# Side-chain replacements in a minibinder against an Asp23/Gls24 protein

The target was an Asp23/Gls24 family envelope stress response protein from Phoenicibacter congonensis. Its site comprised a strand near the N terminus and the neighbouring helices and loops. The starting binder, 65 residues long, flanked that strand with its own first and fourth strands and set a helix against the target's helices.

Target sequence: MTEKIEGTIDIKSGVLADLVGYAALECYGIVGVSNANSKDLFLGLLPVNRLRKGVNIDMHEDGVFVDVYVVVEYGTTISVVCANLRERVQFVLKEYVDIDNVTVNVHVTDVKAR

Starting binder sequence: MKKPYFTINIEPPDDGEDGIKVYIEDEDGNEKLIAVIKEFEWLFKLRLILTELEKEGFRFKIRVN

A model of the two together, with the target as the first chain:
Amino acid sequence: MTEKIEGTIDIKSGVLADLVGYAALECYGIVGVSNANSKDLFLGLLPVNRLRKGVNIDMHEDGVFVDVYVVVEYGTTISVVCANLRERVQFVLKEYVDIDNVTVNVHVTDVKAR
Amino acid sequence: MKKPYFTINIEPPDDGEDGIKVYIEDEDGNEKLIAVIKEFEWLFKLRLILTELEKEGFRFKIRVN
């Protein structure tokens, strides 16, 4: 019988939002993360230290809901890019914070050339 | 009677600041800032760190809020 040191690691959802944003930047066909607030006149790409502004995470008893706002590269197949992004987000949340029941909604706010 | 217990709070930066903040909290709820992490590479390595802690005998629950 092994004595164990017990503890808790509390992560604010804004940190997870940043993680999701960074994961999106690594996906093929994603130019960048955009602001979730569509009324913002500054529709440019978020810098890496503000990625959480383009991600909403809603924690429910029966699951986690993620909204991520992205700009997709011109000439890619958007449905494939979005499907890959959803899969990547689900993967990182499962692997890093052990969350299995994740629904990801991808919002394409713009399509831009490289 | 007493057993070791730890709480680590990971929070985003305040407005106008950079870096993810890491606090350690004692059993009385007092927080001390122990790190500011400005490179998101650390976030992708979090799983590896947690795995190593478990191998060293740490037991913990991850909570998101």

All structures and effects described here were computed rather than measured, each effect reflecting how a predictive model rated the interface. Every round was compared with the baseline, the best design up to that point.

## Round 1: Y5P and I10F

Binder Tyr5 hydrogen-bonded to target Thr8, while Ile10 lay against target Ile11 and Val15. The variant was predicted to bind more weakly and was dropped. Phe10 preserved its contacts, but Pro5 only grazed the target, and binder Phe6 lost a backbone bond to target Glu6. Proline, lacking an amide hydrogen, probably disturbed the strand.

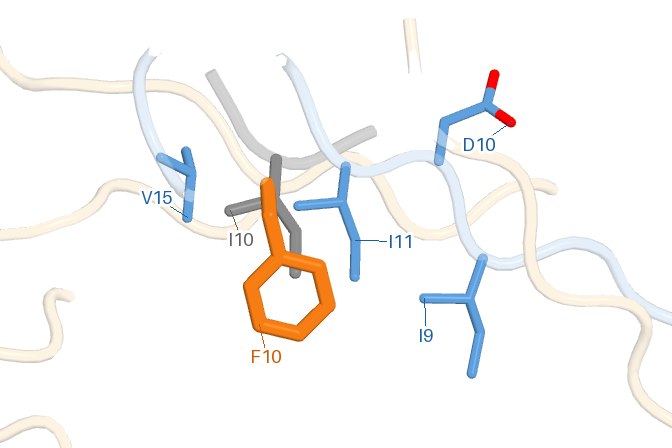
I10F beside target Ile9, Ile11 and Val15, with the old side chain gray, the new one orange and target residues blue. Dashes in these pictures mark polar contacts in a single prediction; the text goes by what most predictions agree on, which may be fewer bonds.

## Round 2: P12L and F44P

In the binder, loop residue Pro12 touched target Lys12, Gly14, Val15 and Arg52, and helical Phe44 met target Tyr96. These replacements were expected to reduce affinity, so the baseline stood. Leu12 gave up target Lys12. Pro44 still reached its partner but may have strained the helix.

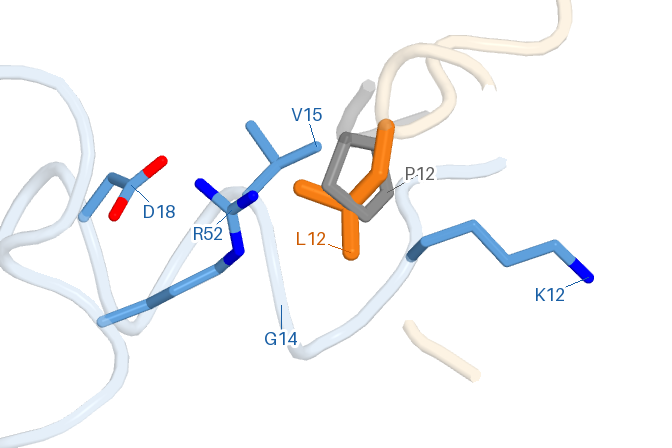
P12L near target Lys12, Gly14, Val15 and Arg52.

## Round 3: F6V and V64T

Binder Phe6 covered target Ile5 through Gly7, and Val64 rested on target Ser13, Leu16 and Met59. Predicted binding hardly changed, and neither replacement was kept. Val6 retained its backbone bonds, and Thr64 still met target Leu16 and Met59. Both are β-branched, which plausibly suited their strands.

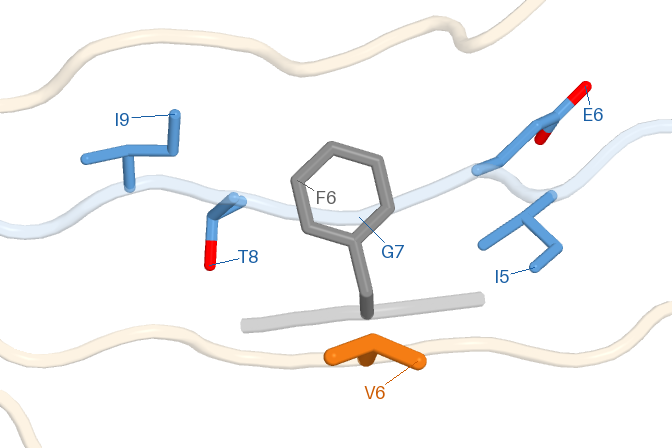
F6V along target Ile5 through Ile9.

## Round 4: N9L and V64A

Binder Asn9 brushed target Asp10, while Val64 sat against target Ser13, Leu16 and Met59. Affinity was expected to stay about level, leaving the baseline in place. Leu9 settled against target Asp10, whereas Ala64 made only glancing contacts. A gain and a loss may have cancelled.

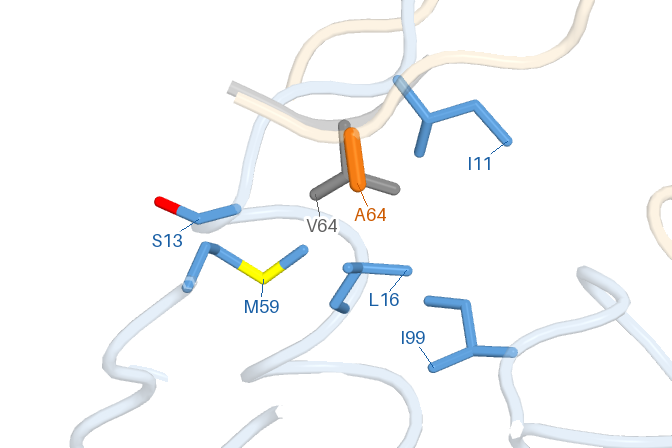
V64A among target Ile11, Leu16, Met59 and Ile99.

## Round 5: I10R and R63I

Binder Ile10 made backbone bonds to target Asp10 and Lys12, and Arg63 formed a salt bridge with that aspartate. The variant was predicted to bind about as well and was not adopted. Its pose shifted, however: Arg10 left the target strand, and binder Gly19 and Lys21 took over the backbone bonds. Ile63 lost the bridge, but the rearrangement obscured the effect of either replacement.

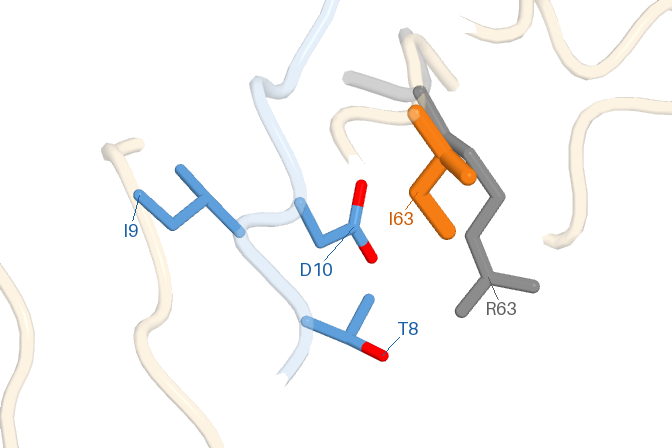
R63I opposite target Thr8, Ile9 and Asp10.

## Round 6: I8V and W42I

Binder Ile8 paired through its backbone with target Thr8 and Asp10, while Trp42 had no lasting contact. Together the replacements were predicted to improve binding, and both entered the baseline. Val8 added contact with target Ile9, Ile42 met target Leu19 and Tyr22, and binder Glu39 reached target Tyr22 and Asn49. Exchanging the bulky indole for a compact hydrophobic group may have seated the helix better, although neither replacement was tested alone.

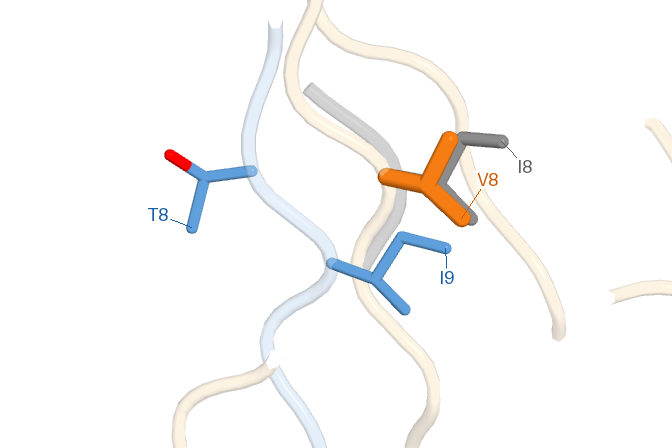
I8V beside target Thr8 and Ile9.

## Round 7: K3I and L46I

Binder Lys3 formed a salt bridge with target Glu3, and Leu46 leaned on target Leu19. The pair was predicted to impair binding and was discarded. Both isoleucines merely skimmed the target, suggesting a cost from the lost charge, the altered branching in the helix, or both.

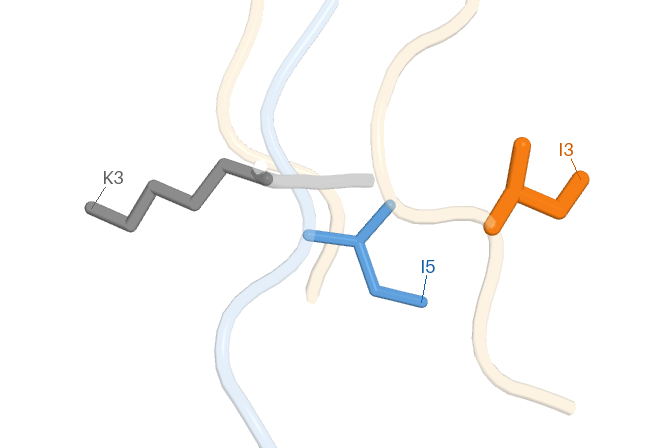
K3I near target Ile5, with the old binder laid onto the new pose.

## Round 8: I10F, E39K and F60Y

Binder Ile10 and Phe60 both touched target Ile9, and Glu39 lay against target Tyr22 and Asn49. This variant was predicted to bind far more weakly and was set aside. Both new rings maintained the earlier contacts, but Lys39 nearly left the interface, and binder Asp18 lost its hydrogen bond to target Asn49. Charge reversal near the target's basic loop was a plausible cause.

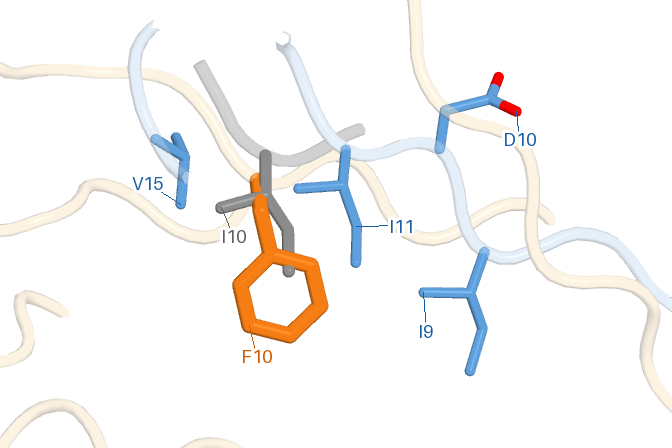
I10F with target Ile9, Asp10, Ile11 and Val15.

## Round 9: F6L, F40Y and I42L

Binder Phe6 spanned target Ile5 through Gly7, while Phe40 and Ile42 shared target Tyr22. The replacements were expected to reduce affinity, and none was retained. Tyr40 gained a hydrogen bond to target Glu26, but Leu6 kept only backbone bonds and Leu42 disengaged. The lost packing apparently outweighed the gains.

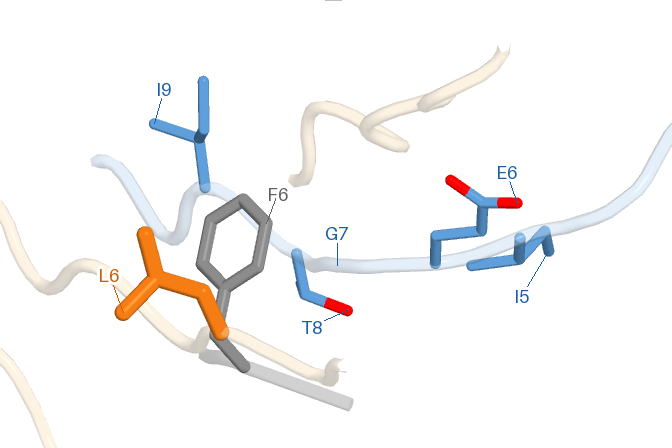
F6L along target Ile5 through Ile9.

## Round 10: E11L, E17S and K61I

Binder Glu11 touched target Lys12, Glu17 grazed target Arg50, and Lys61 made backbone bonds to target Gly7 and Ile9. The set was predicted to impair binding greatly and was dropped. Leu11 and Ile61 kept their contacts, Ser17 made none, and binder Asp18 lost its bond to target Asn49. These modest changes did not explain so large an effect, though removing acids near basic target residues may have contributed.

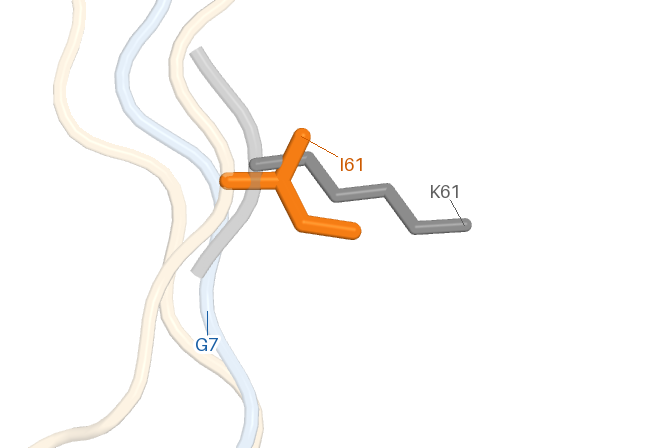
K61I next to target Gly7.

## Round 11: E11K, E39L and R63K

Binder Glu11 adjoined target Lys12, Glu39 met target Tyr22 and Asn49, and Arg63 bridged to target Asp10. Predicted to bind more weakly, the variant did not displace the baseline. Lys63 lacked the salt bridge, Leu39 moved toward target Asp18 and Val48, and Lys11 lay against target Lys12. Poorer charge complementarity was a likely reason.

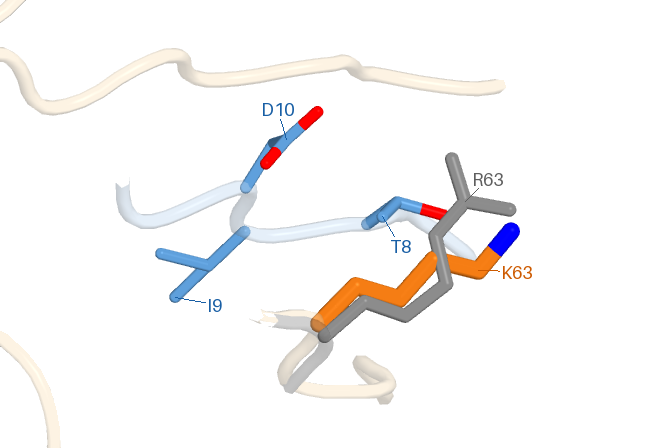
R63K opposite target Thr8, Ile9 and Asp10.

## Round 12: E11D, I42T and L43V

Binder Glu11 touched target Lys12, and Ile42 and Leu43 shared target Leu19 and Tyr22. Leu43 also reached target Glu26, Val92 and Tyr96. The replacements were expected to reduce affinity sharply and were discarded. Although Asp11 gained a salt bridge to target Lys12, Thr42 made only faint contact and Val43 kept just target Leu19 and Tyr96. The shorter side chains probably underfilled this hydrophobic surface.

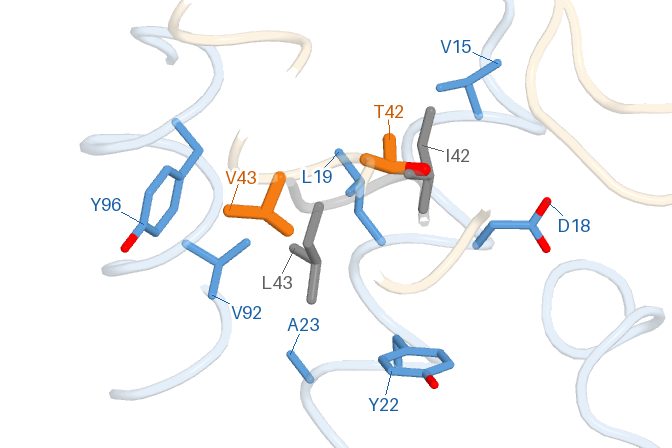
L43V and I42T facing target Val15, Leu19, Tyr22, Val92 and Tyr96.

## Round 13: M1S, P12E and V64I

Binder Met1 had no stable partner, Pro12 touched target Lys12, Val15 and Arg52, and Val64 met target Ser13, Leu16 and Met59. The variant was predicted to bind more tightly and became the baseline. Ser1 stayed free, Glu12 lay against target Gly14 and Arg52, and Ile64 reached target Ile11, Leu16, Met59 and Ile99. Binder Asp15 also gained a salt bridge to target Lys53. Fuller hydrophobic packing and an acid beside arginine could each have helped.

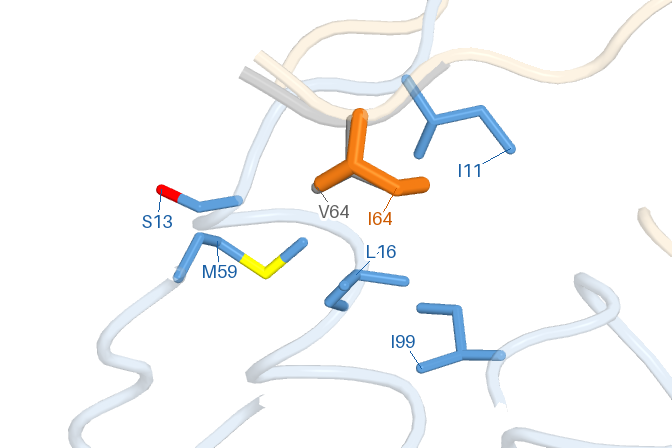
V64I among target Ile11, Leu16, Met59 and Ile99.

## Round 14: E12F and G16A

In the binder loop, Glu12 contacted target Gly14 and Arg52, and Gly16 brushed target Arg50. The pair was predicted to impair binding severely and was not kept. No reliable arrangement of the complex emerged, so contacts offered no explanation. The loop may have needed its charge or glycine's flexibility.

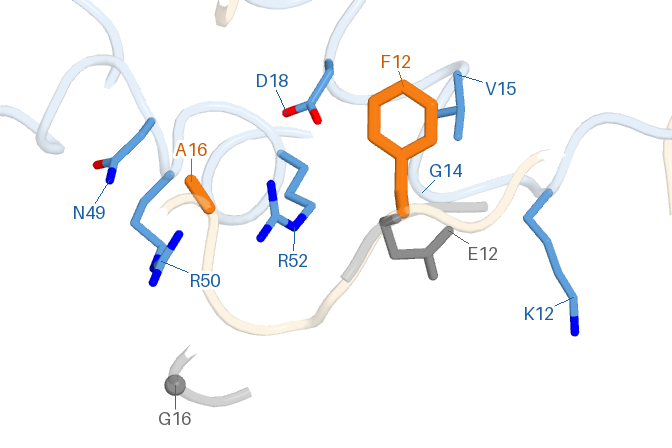
E12F and G16A, laid onto the earlier design's pose, near target Gly14, Arg50 and Arg52.

## Round 15: P13E and D15E

Binder Pro13 rested on target Arg52, and Asp15 paired with target Lys53. The replacements were expected to reduce affinity, and the baseline held. Glu15 preserved the salt bridge, but Glu13 made no sustained contact. Proline's shape perhaps mattered more here than an extra negative charge.

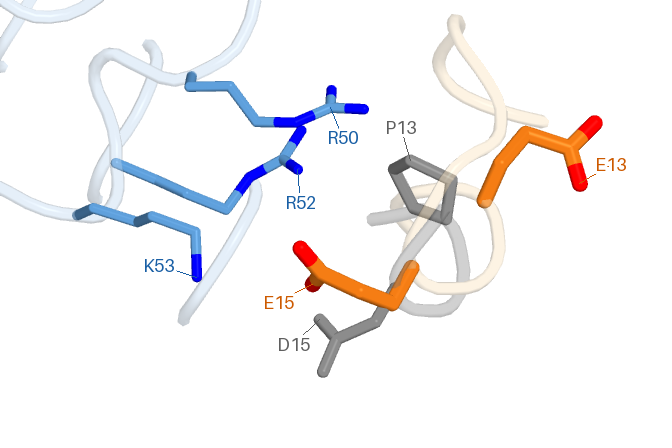
D15E and P13E near target Arg50, Arg52 and Lys53.

## Round 16: N9H and L43M

Binder Asn9 scarcely reached target Asp10, while Leu43 lay among target Leu19, Tyr22, Val92 and Tyr96. This pair was expected to enhance affinity and was carried forward. His9 hydrogen-bonded to target Asp10, Met43 added target Glu26 to its partners, and binder Arg47 gained a salt bridge to target Glu95. The new polar bonds and methionine's flexible reach were both plausible contributors.

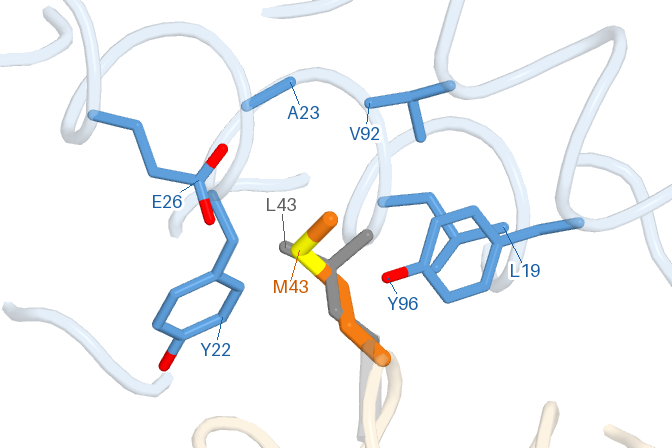
L43M facing target Leu19, Tyr22, Glu26, Val92 and Tyr96.

## Round 17: P4I, I10F and F58I

Binder Pro4 and Phe58 touched target Ile5, and Ile10 met target Ile9, Ile11 and Val15. Predicted affinity was essentially unchanged, so the baseline remained. Phe10 and Ile58 preserved those contacts, and Ile4 extended the backbone pairing to target Lys4 and Glu6. Contacts lost at binder Tyr5 and Leu46 may have offset that gain.

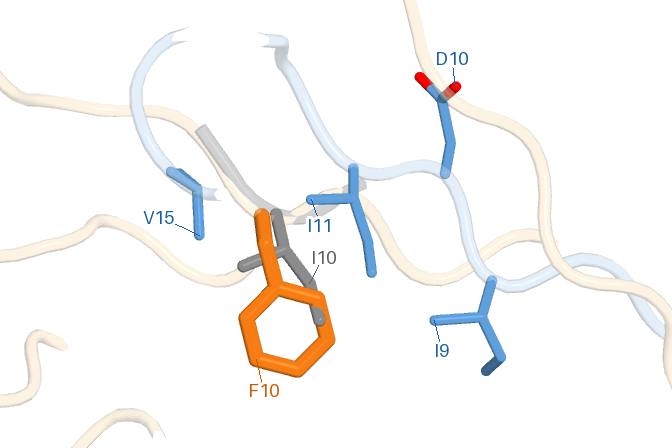
I10F against target Ile9, Ile11 and Val15.

## Round 18: E39L and I42A

Binder Glu39 touched target Asn49 and formed a salt bridge with target Arg52, while Ile42 covered target Val15 and Leu19. The variant was predicted to bind much more weakly and was dropped. Leu39 met target Asp18, Tyr22 and Val48, and Ala42 only grazed target Leu19. The loss of charge pairing, hydrophobic bulk or both was probably responsible.

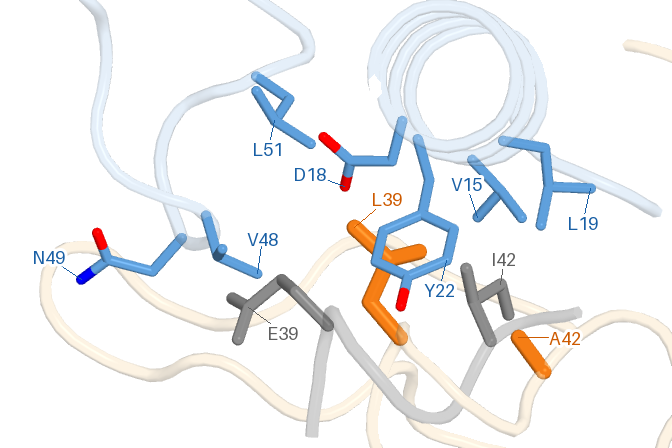
E39L and I42A near target Val15, Asp18, Leu19, Tyr22 and Asn49.

## Round 19: F40R and F60Y

Binder Phe40 lay against target Tyr22 and hydrogen-bonded to it through the backbone, while Phe60 covered target Gly7 and Ile9. Little change in binding was predicted, and neither replacement was adopted. The contacts persisted, suggesting that arginine's long chain and tyrosine's ring supplied adequate surfaces.

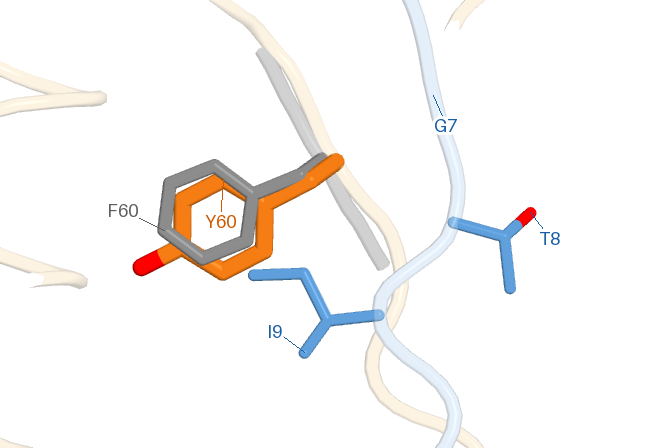
F60Y beside target Gly7, Thr8 and Ile9.

## The design with M1S, I8V, N9H, P12E, W42I, L43M and V64I

The best design overall emerged in round 16 and included the replacements from rounds 6 and 13. It was predicted to bind far more tightly than the starting binder, and its interface was modelled with confidence.

Final binder sequence: SKKPYFTVHIEEPDDGEDGIKVYIEDEDGNEKLIAVIKEFEIMFKLRLILTELEKEGFRFKIRIN

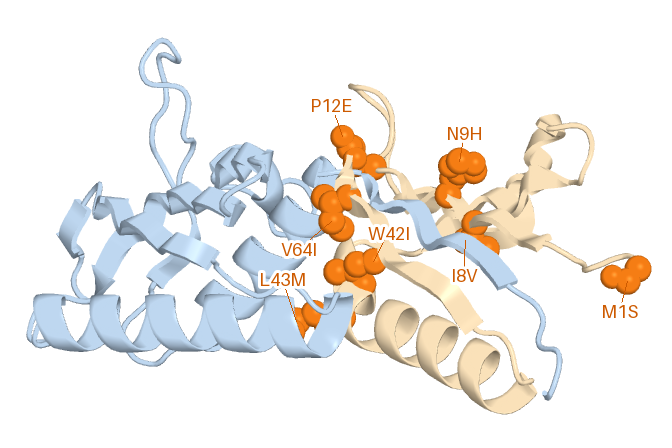
The whole final complex, with the target pale blue, the binder pale orange and side chains that differ from the start as orange spheres.

Because replacements always came in groups, preferences at single positions remained inferences. The predictions favored backbone pairing on both sides of the target strand, through binder positions 6, 8 and 10 on one edge and 59, 61, 63 and 65 on the other. Hydrophobic side chains at binder positions 6, 10, 60 and 64 supported this pairing, and His9 supplied a hydrogen bond to target Asp10.

On the binder helix, they favored isoleucine at 42 against target Val15 and Leu19, and a long hydrophobic residue at 43, such as methionine, reaching target Tyr22, Val92 and Tyr96. Binder position 40 appeared more tolerant. Acids at binder positions 12, 15, 18 and 39 complemented target Arg50, Arg52 and Lys53, as glutamate at 11 did target Lys12.

Within the binder, the predictions argued against introducing proline into the first strand or helix, shortening the side chains at 42 and 43, and removing the acids that faced the target's basic residues. Even exchanges between leucine and isoleucine at 42 and 46 accompanied weaker predicted binding, so the favored helix appeared to match the target in shape as well as hydrophobicity.